# Editing a minibinder against an MLP-like protein

The site on the MLP-like protein of Quillaja saponaria poses a problem of mixed chemistry. Nonpolar and aromatic side chains lie among acids, amides and a lysine, spread over helices and loops. A binder has to cover the greasy parts without burying polar groups that have no partner.

Target sequence: MSQIGKSEIQTEIKASAEKFYEILCKPNLLPKTAPNVVKDIQLVSGEWNTKGSVNQWKTYVSGKLETTNVAMEDIDVMNKSITYKPVHGECLIYYNTIKGVMQIKPKCTNQGNLAKWTLEYETKNDCVPPPNQYLEMLDNITKGVDAYLLNA

Starting binder sequence: MDAKEALRKMRAFVEKNKDKFTKEELEELKKDLNKFEYLYKKYAETGDKKAEKAMENLRLEIFRKVYEAMKRNQ

Here is the predicted structure of the unmutated complex.
Amino acid sequence: MSQIGKSEIQTEIKASAEKFYEILCKPNLLPKTAPNVVKDIQLVSGEWNTKGSVNQWKTYVSGKLETTNVAMEDIDVMNKSITYKPVHGECLIYYNTIKGVMQIKPKCTNQGNLAKWTLEYETKNDCVPPPNQYLEMLDNITKGVDAYLLNA
Amino acid sequence: MDAKEALRKMRAFVEKNKDKFTKEELEELKKDLNKFEYLYKKYAETGDKKAEKAMENLRLEIFRKVYEAMKRNQ
């Protein structure tokens, strides 16, 4: 019996929200900006930074290299959010659907910004755990890109 | 679903479908399930986050092995 769920993590970023967002919109920049997590990104269809494009991500998830074709389902510049939809890959062994939403929000104290990752998913059955390893991978991308921008 | 209930369901499913697995696959699944139980008890006793993380990874790996065997028999 499948389970519908949602998992979130928020992480403070010190870099410019604009620069951080620009990198996440252009996944081809991730192998350079988050090399410990993202080994490679290749365009499958469409264009970089374009809603509806599909790109293939090779990322480390709990120490194992996974290959995922990701559709850029939405790019909302006004709200600084991006929706990533896996359409092929190892994660779809476990989940009927899984979708990641990244949004940059100012902190309540107005001292910097938060990058929020939300995974919305449907498990193949009730024995599949929440996608915490995928959420951790996404959070590690946040930390990598933030560190890159602060030292670039 | 908590880890104890997941372990019970995974063991029951493997036993019900044991004819769908090779001898080698079945031995590996039994070892994985015993390791999952070990990690569950370690986490329950100590709160060790590494044990919790290892248990979640193993739960996914068990699911993958079962899924692939079931798909092969479709």
């Amino acid at each position: 019996m499948s389970q519908i769920g949602k998992s979130e993590i928020q992480t403070e970023i010190k870099a410019s929200a604009e620069k951080f967002y620009e990198i996440l919109c252009k996944p081809n920049l991730l192998p350079k900006t988050a090399p410990n997590v993202v080994k490679d990104i290749q365009l499958v269809s469409g264009e970089w930074n374009t809603k509806g494009s599909v790109n293939q991500w090779k990322t480390y998830v709990s120490g194992k290299l996974e290959t995922t074709n990701v559709a850029m389902e939405d790019i909302d510049v006004m709200n600084k959010s991006i929706t990533y939809k896996p359409v092929h890959g190892e994660c779809l062994i476990y989940y009927n659907t899984i979708k990641g939403v990244m949004q940059i929000k100012p902190k309540c104290t107005n001292q910097g910004n938060l990058a929020k990752w939300t995974l919305e998913y449907e498990t193949k059955n009730d024995c599949v755990p929440p996608p915490n390893q995928y959420l951790e991978m996404l959070d590690n991308i946040t930390k990598g890109v933030d560190a890159y921008l602060l030292n670039a | 679903m908590d880890a104890k209930e997941a372990l019970r369901k995974m063991r029951a499913f493997v036993e019900k479908n044991k004819d769908k697995f090779t001898k080698e696959e079945l031995e590996e699944l039994k070892k994985d399930l015993n390791k999952f139980e070990y990690l569950y008890k370690k986490y329950a006793e100590t709160g060790d986050k590494k044990a919790e993380k290892a248990m979640e990874n193993l739960r996914l790996e068990i699911f993958r092995k079962v899924y692939e065997a079931m798909k092969r028999n479709q």

The binder is a helical protein of 74 residues that meets the target mainly through helix 3, with some contact from helix 1. Each trial edits the parent, meaning the best design so far, and is compared with it. All structures and outcomes here are model predictions, untested by experiment.

## Trial 1: Arg59→Gln

Arg59→Gln reduces predicted target engagement. In the parent, this helix 3 arginine hydrogen-bonds to the backbone of target Cys127 and lies against target Pro129. The variant has no reliable pose, perhaps because the shorter, neutral glutamine cannot reach that backbone as well.

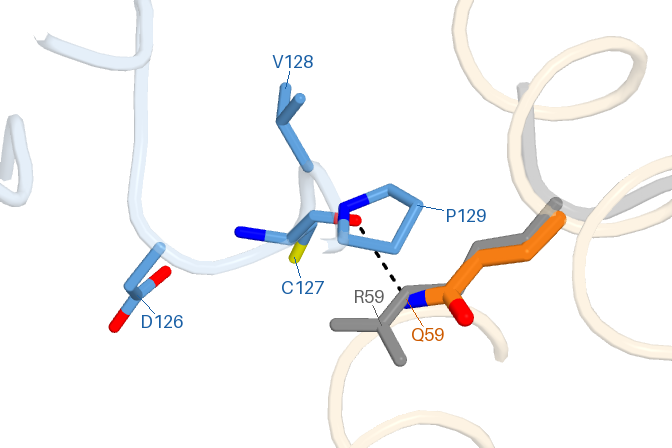
Arg59→Gln, with the old side chain in gray, the new one in orange, and target Asp126, Cys127, Val128 and Pro129 in blue. Here and below, any dashes link polar atoms that lie close in one sampled model; the text goes by what most predictions agree on, which may be fewer bonds.

## Trial 2: Tyr67→Ala

In silico, Tyr67→Ala looks like a large downgrade. The helix 3 ring rests on target Ile93 and Lys124, and with alanine the complex cannot be placed with confidence. A methyl group probably covers too little of that surface.

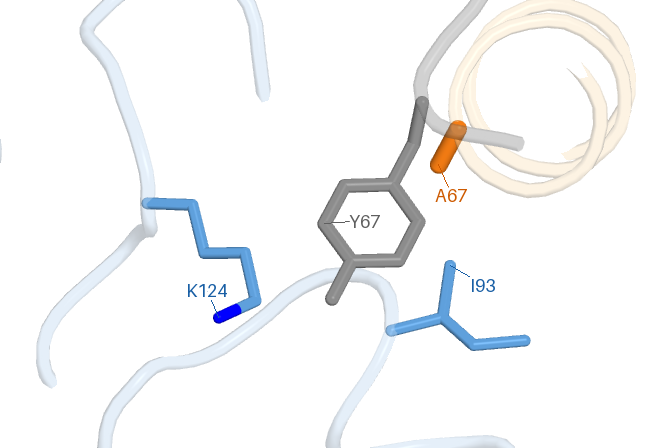
Tyr67→Ala beside target Ile93 and Lys124.

## Trial 3: Ala51→Val

The Ala51→Val variant is predicted to bind about as strongly as the parent, which stays. Although this position is on helix 3, neither side chain makes lasting contact with the target.

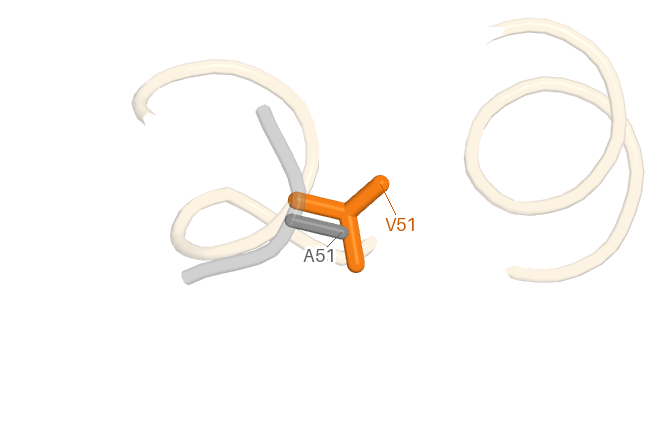
Ala51→Val, with no target residue near enough to draw.

## Trial 4: Lys53→Leu

The Lys53→Leu variant keeps roughly the same predicted affinity and is not adopted. On helix 3, a salt bridge to target Glu136 gives way to glancing contact with that residue and target Gln133. Binder Glu56 gains packing on target Pro129, while binder Tyr67 loses target Lys124. The bridge appears dispensable, as solvent-exposed ion pairs often are.

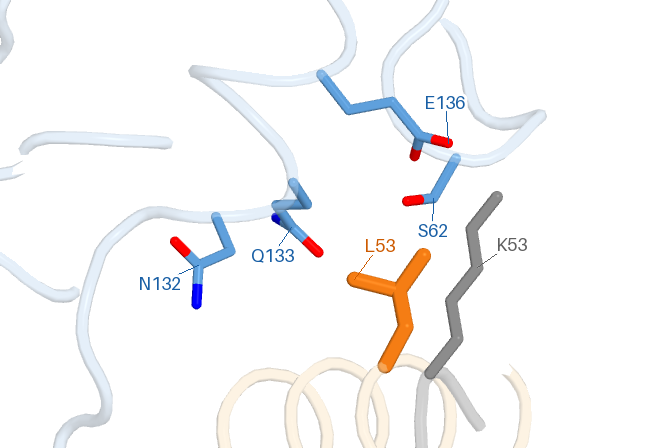
Lys53→Leu near target Ser62, Asn132, Gln133 and Glu136.

## Trial 5: Lys9→Asp

Lys9→Asp sharply reduces predicted engagement. From helix 1, the lysine forms a salt bridge with target Asp126 and leans on target Cys127. No dependable pose emerges for the variant. Losing the long, positive side chain is the likely cause, and an acid facing an acid may add repulsion.

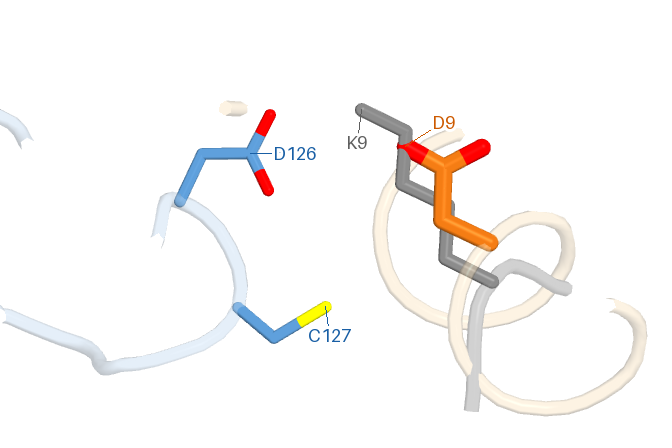
Lys9→Asp beside target Asp126 and Cys127.

## Trial 6: Glu56→Asn and Phe63→Thr

Together, Glu56→Asn and Phe63→Thr look like a large downgrade in silico. Both sit on helix 3, where Glu56 hydrogen-bonds to target Asn132 and Phe63 nestles among target Ile93, Tyr94, Lys124, Asn125 and Val128. The variant's placement is uncertain. Small, polar threonine seems a poor substitute for the ring, but this trial alone cannot separate the edits.

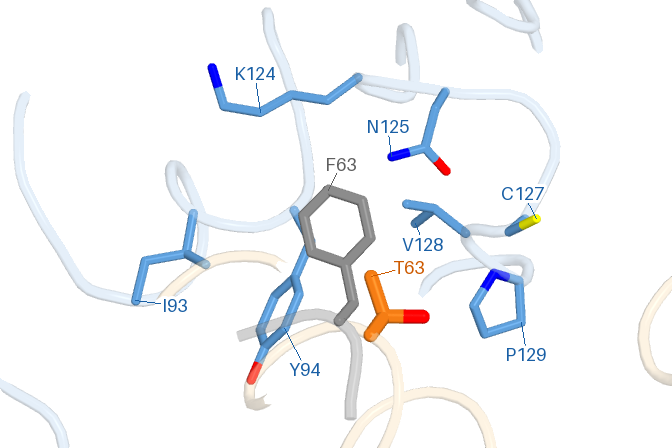
Phe63→Thr among target residues including Ile93, Tyr94, Lys124, Asn125 and Val128.

## Trial 7: Leu60→Val

The Leu60→Val variant is predicted to bind far less strongly than the parent. Leucine extends from helix 3 to target Tyr94 and Pro129, whereas valine yields no trustworthy pose. Valine is also nonpolar, so its shorter reach or its poorer fit to a helix may be responsible.

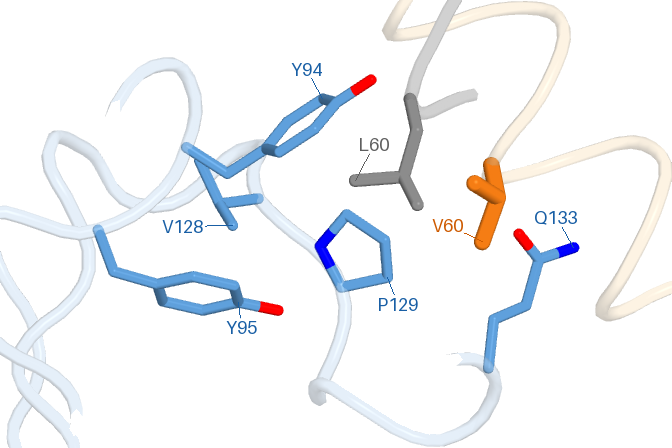
Leu60→Val near target Tyr94, Tyr95, Val128, Pro129 and Gln133.

## Trial 8: Glu56→Asn

Alone, Glu56→Asn leaves predicted affinity about unchanged, and the parent stays. The hydrogen bond to target Asn132 fades to a light brush with it and target Pro129. That bond seems to matter little, which points to Phe63→Thr as the main cause of the loss in trial 6.

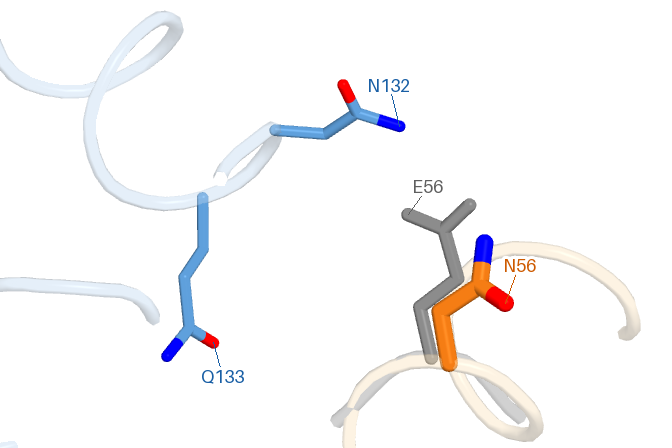
Glu56→Asn beside target Asn132 and Gln133.

## Trial 9: Asn57→Leu and Arg64→Lys

Asn57→Leu with Arg64→Lys greatly improves predicted engagement, and this variant becomes the parent. On helix 3, Asn57's hydrogen bond to target Ser62 is replaced by leucine packing against target Ser62 and Gln133. Arg64 lies across target Ile93 and Tyr94, while lysine keeps the Ile93 contact and adds a salt bridge to target Glu90. Better packing, the new charge pair or both could explain the gain, since neither edit is tried alone.

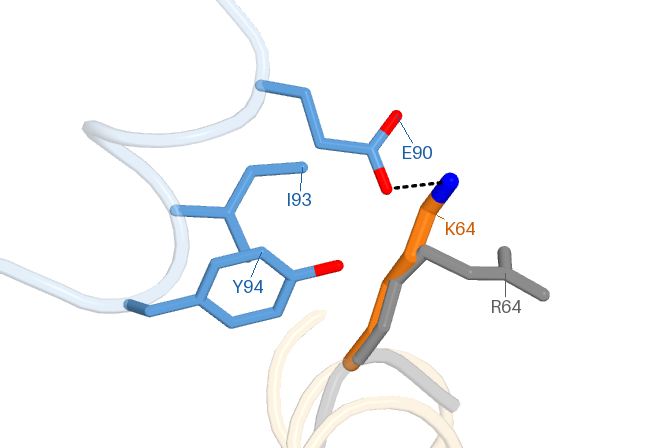
Arg64→Lys beside target Glu90, Ile93 and Tyr94.

## Trial 10: Ala6→Met

In silico, Ala6→Met looks like an upgrade, and it is carried forward. Alanine on helix 1 has no persistent target contact, but methionine reaches target Cys127. Its flexible, nonpolar side chain plausibly suits the cysteine and buries more of that loop.

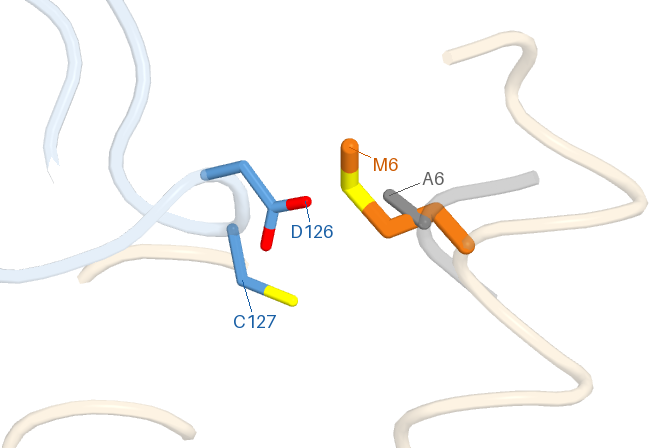
Ala6→Met beside target Asp126 and Cys127.

## Trial 11: Ala12→Glu

The Ala12→Glu variant is expected to bind about as strongly as the parent and is set aside. Neither residue at this helix 1 position holds a contact with the target, so the added charge has no evident partner there.

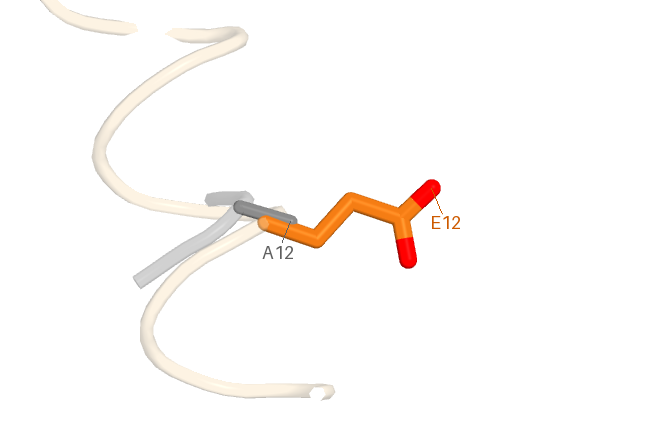
Ala12→Glu, with no target residue within drawing range.

## Trial 12: Glu56→Asp and Arg59→Met

The variant with Glu56→Asp and Arg59→Met loses much predicted affinity and adopts a different pose. Position 56 leaves target Pro129 and Asn132 for packing and a backbone hydrogen bond at target Ser62, with its acid close to the like charge of target Glu136. Met59 rests on target Asn132 and cannot donate arginine's side-chain hydrogen bond to the target Cys127 backbone. Losing that bond would fit trial 1, though either edit may contribute.

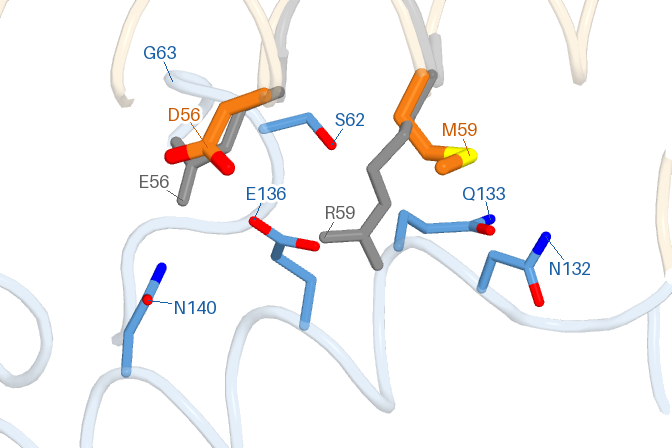
Glu56→Asp and Arg59→Met near target Ser62, Asn132, Gln133 and Glu136, with the old binder laid onto the new pose.

## Trial 13: Leu60→Gln and Phe63→Trp

Leu60→Gln with Phe63→Trp sharply reduces predicted engagement. The parent's leucine touches target Tyr94, Pro129 and Gln133, and its phenylalanine fills the neighboring patch around target Ile93 and Val128. The variant cannot be positioned reliably. Glutamine may be too polar, tryptophan too bulky, or both.

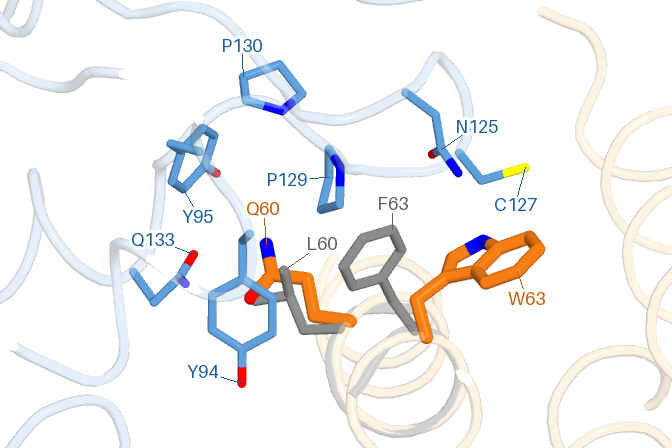
Leu60→Gln and Phe63→Trp near target Tyr94, Asn125, Pro129 and Gln133, with the variant laid onto the parent's pose.

## Trial 14: Lys9→Val

Lys9→Val looks like a large downgrade in silico. The pose shifts, and valine meets target Pro130 in place of target Asp126 and Cys127. Since a neutral residue fares badly here, as an acidic one does, lysine's charge and reach probably help hold the binder in position.

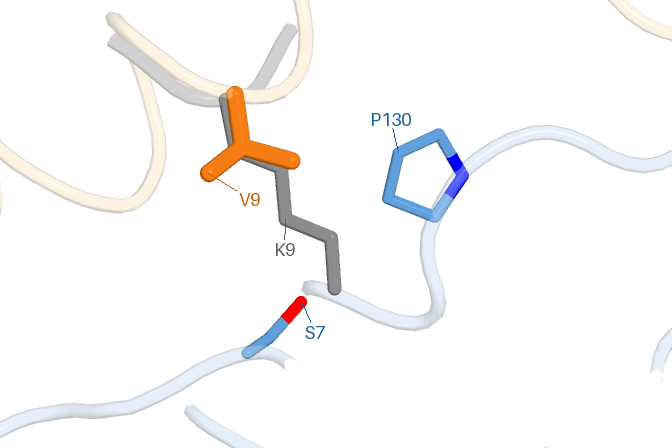
Lys9→Val near target Ser7 and Pro130, with the old binder laid onto the new pose.

## Trial 15: Phe13→Met

The Phe13→Met variant is predicted to bind more strongly and becomes the parent. Phenylalanine on helix 1 makes no consistent target contact, whereas methionine settles against target Cys127, and binder Met10 now does too. A flexible chain may let this face of the helix fit the loop more closely than a rigid ring allows.

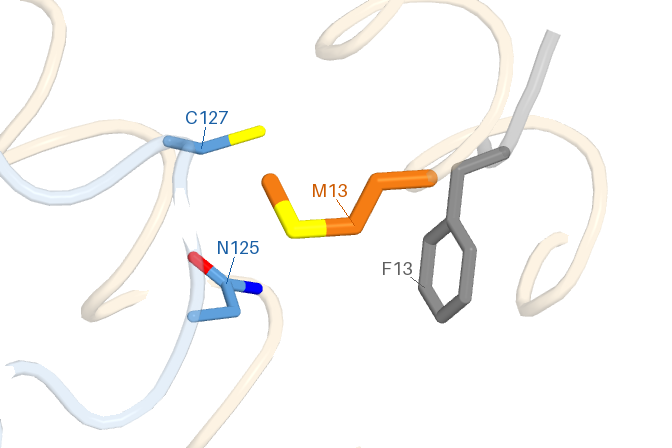
Phe13→Met beside target Asn125 and Cys127.

## Trial 16: Glu56→Ile and Lys64→Ala

With Glu56→Ile and Lys64→Ala, the binder loses much predicted affinity. Ile56 keeps contact with target Pro129 but lacks the hydrogen bond to target Asn132. Ala64 gives up the salt bridge to target Glu90 and only grazes target Ile93 and Tyr94, on which the lysine rests. Binder Lys53 also loses target Glu136, and binder Leu57 loses target Gln133. Trial 8 makes position 64 the likelier cause, but isoleucine at 56 is never tried alone.

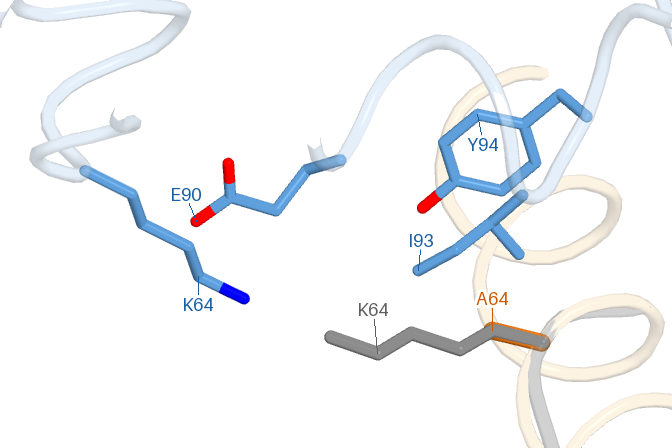
Binder Lys64→Ala near the target's Lys64, Glu90, Ile93 and Tyr94.

## Trial 17: Ala12→Glu

Repeated on the current parent, Ala12→Glu leaves predicted engagement comparable and is not kept. Even with methionine next door at 13, neither side chain engages the target steadily.

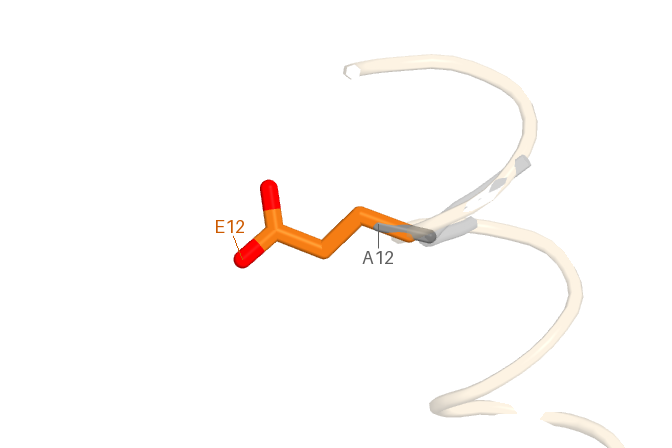
Ala12→Glu, again with no target residue close enough to show.

## Trial 18: Leu60→Phe

In silico, Leu60→Phe looks like a wash, so leucine stays. The ring retains target Tyr94 and Pro129 and adds target Tyr95 and Gln133, while binder Leu57 loses target Gln133. These changes may offset each other. The position seems to accept either large hydrophobic residue.

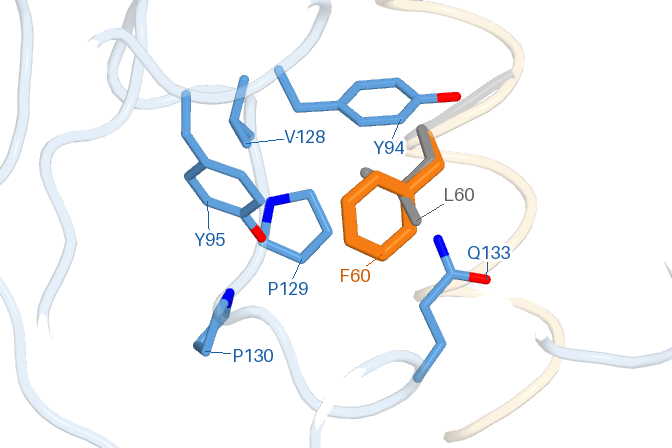
Leu60→Phe among target residues including Tyr94, Tyr95, Pro129 and Gln133.

## Trial 19: Tyr38→Lys

The Tyr38→Lys variant is predicted to bind about as strongly as the parent and is not adopted. Position 38 lies on helix 2, where neither side chain maintains contact with the target.

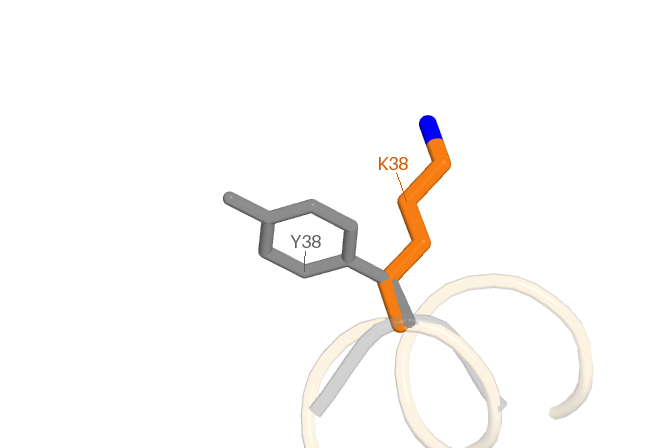
Tyr38→Lys, with no target residue near enough to draw.

## The resulting design

The best design carries Ala6→Met, Phe13→Met, Asn57→Leu and Arg64→Lys. Its interface is modelled with confidence, and its predicted binding is far better than that of the starting binder.

Final binder sequence: MDAKEMLRKMRAMVEKNKDKFTKEELEELKKDLNKFEYLYKKYAETGDKKAEKAMELLRLEIFKKVYEAMKRNQ

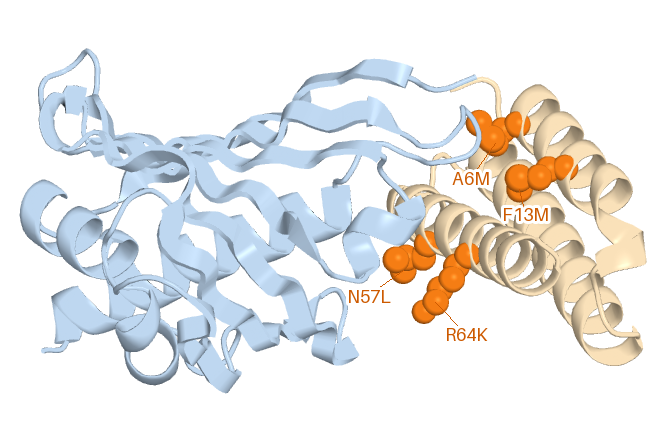
The final complex, with the target in pale blue, the binder in pale orange and the changed side chains as orange spheres.

## What this target wants from a binder

The predictions favor large hydrophobic side chains along helix 3: leucine or phenylalanine at 60 against target Tyr94 and Pro129, phenylalanine at 63 among target Ile93, Tyr94 and Val128, and tyrosine at 67 over target Ile93 and Lys124. Leu57 near target Gln133 and Lys64 facing target Glu90 are favored as a pair.

At the target loop, they favor long, positive side chains, with binder Lys9 pairing with target Asp126 and binder Arg59 bonding to the target Cys127 backbone. Methionines at 6 and 13, alongside the binder's original Met10, supply nonpolar cover for that cysteine.

The edits tried at binder positions 12, 38, 51 and 53 make little predicted difference, as does asparagine at 56. The models argue against replacing Lys9 or Arg59 with shorter neutral residues, putting an acid at 9, or shrinking the side chains at 60, 63 and 67. Glutamine at 60 with tryptophan at 63, and isoleucine at 56 with alanine at 64, are also combinations to avoid.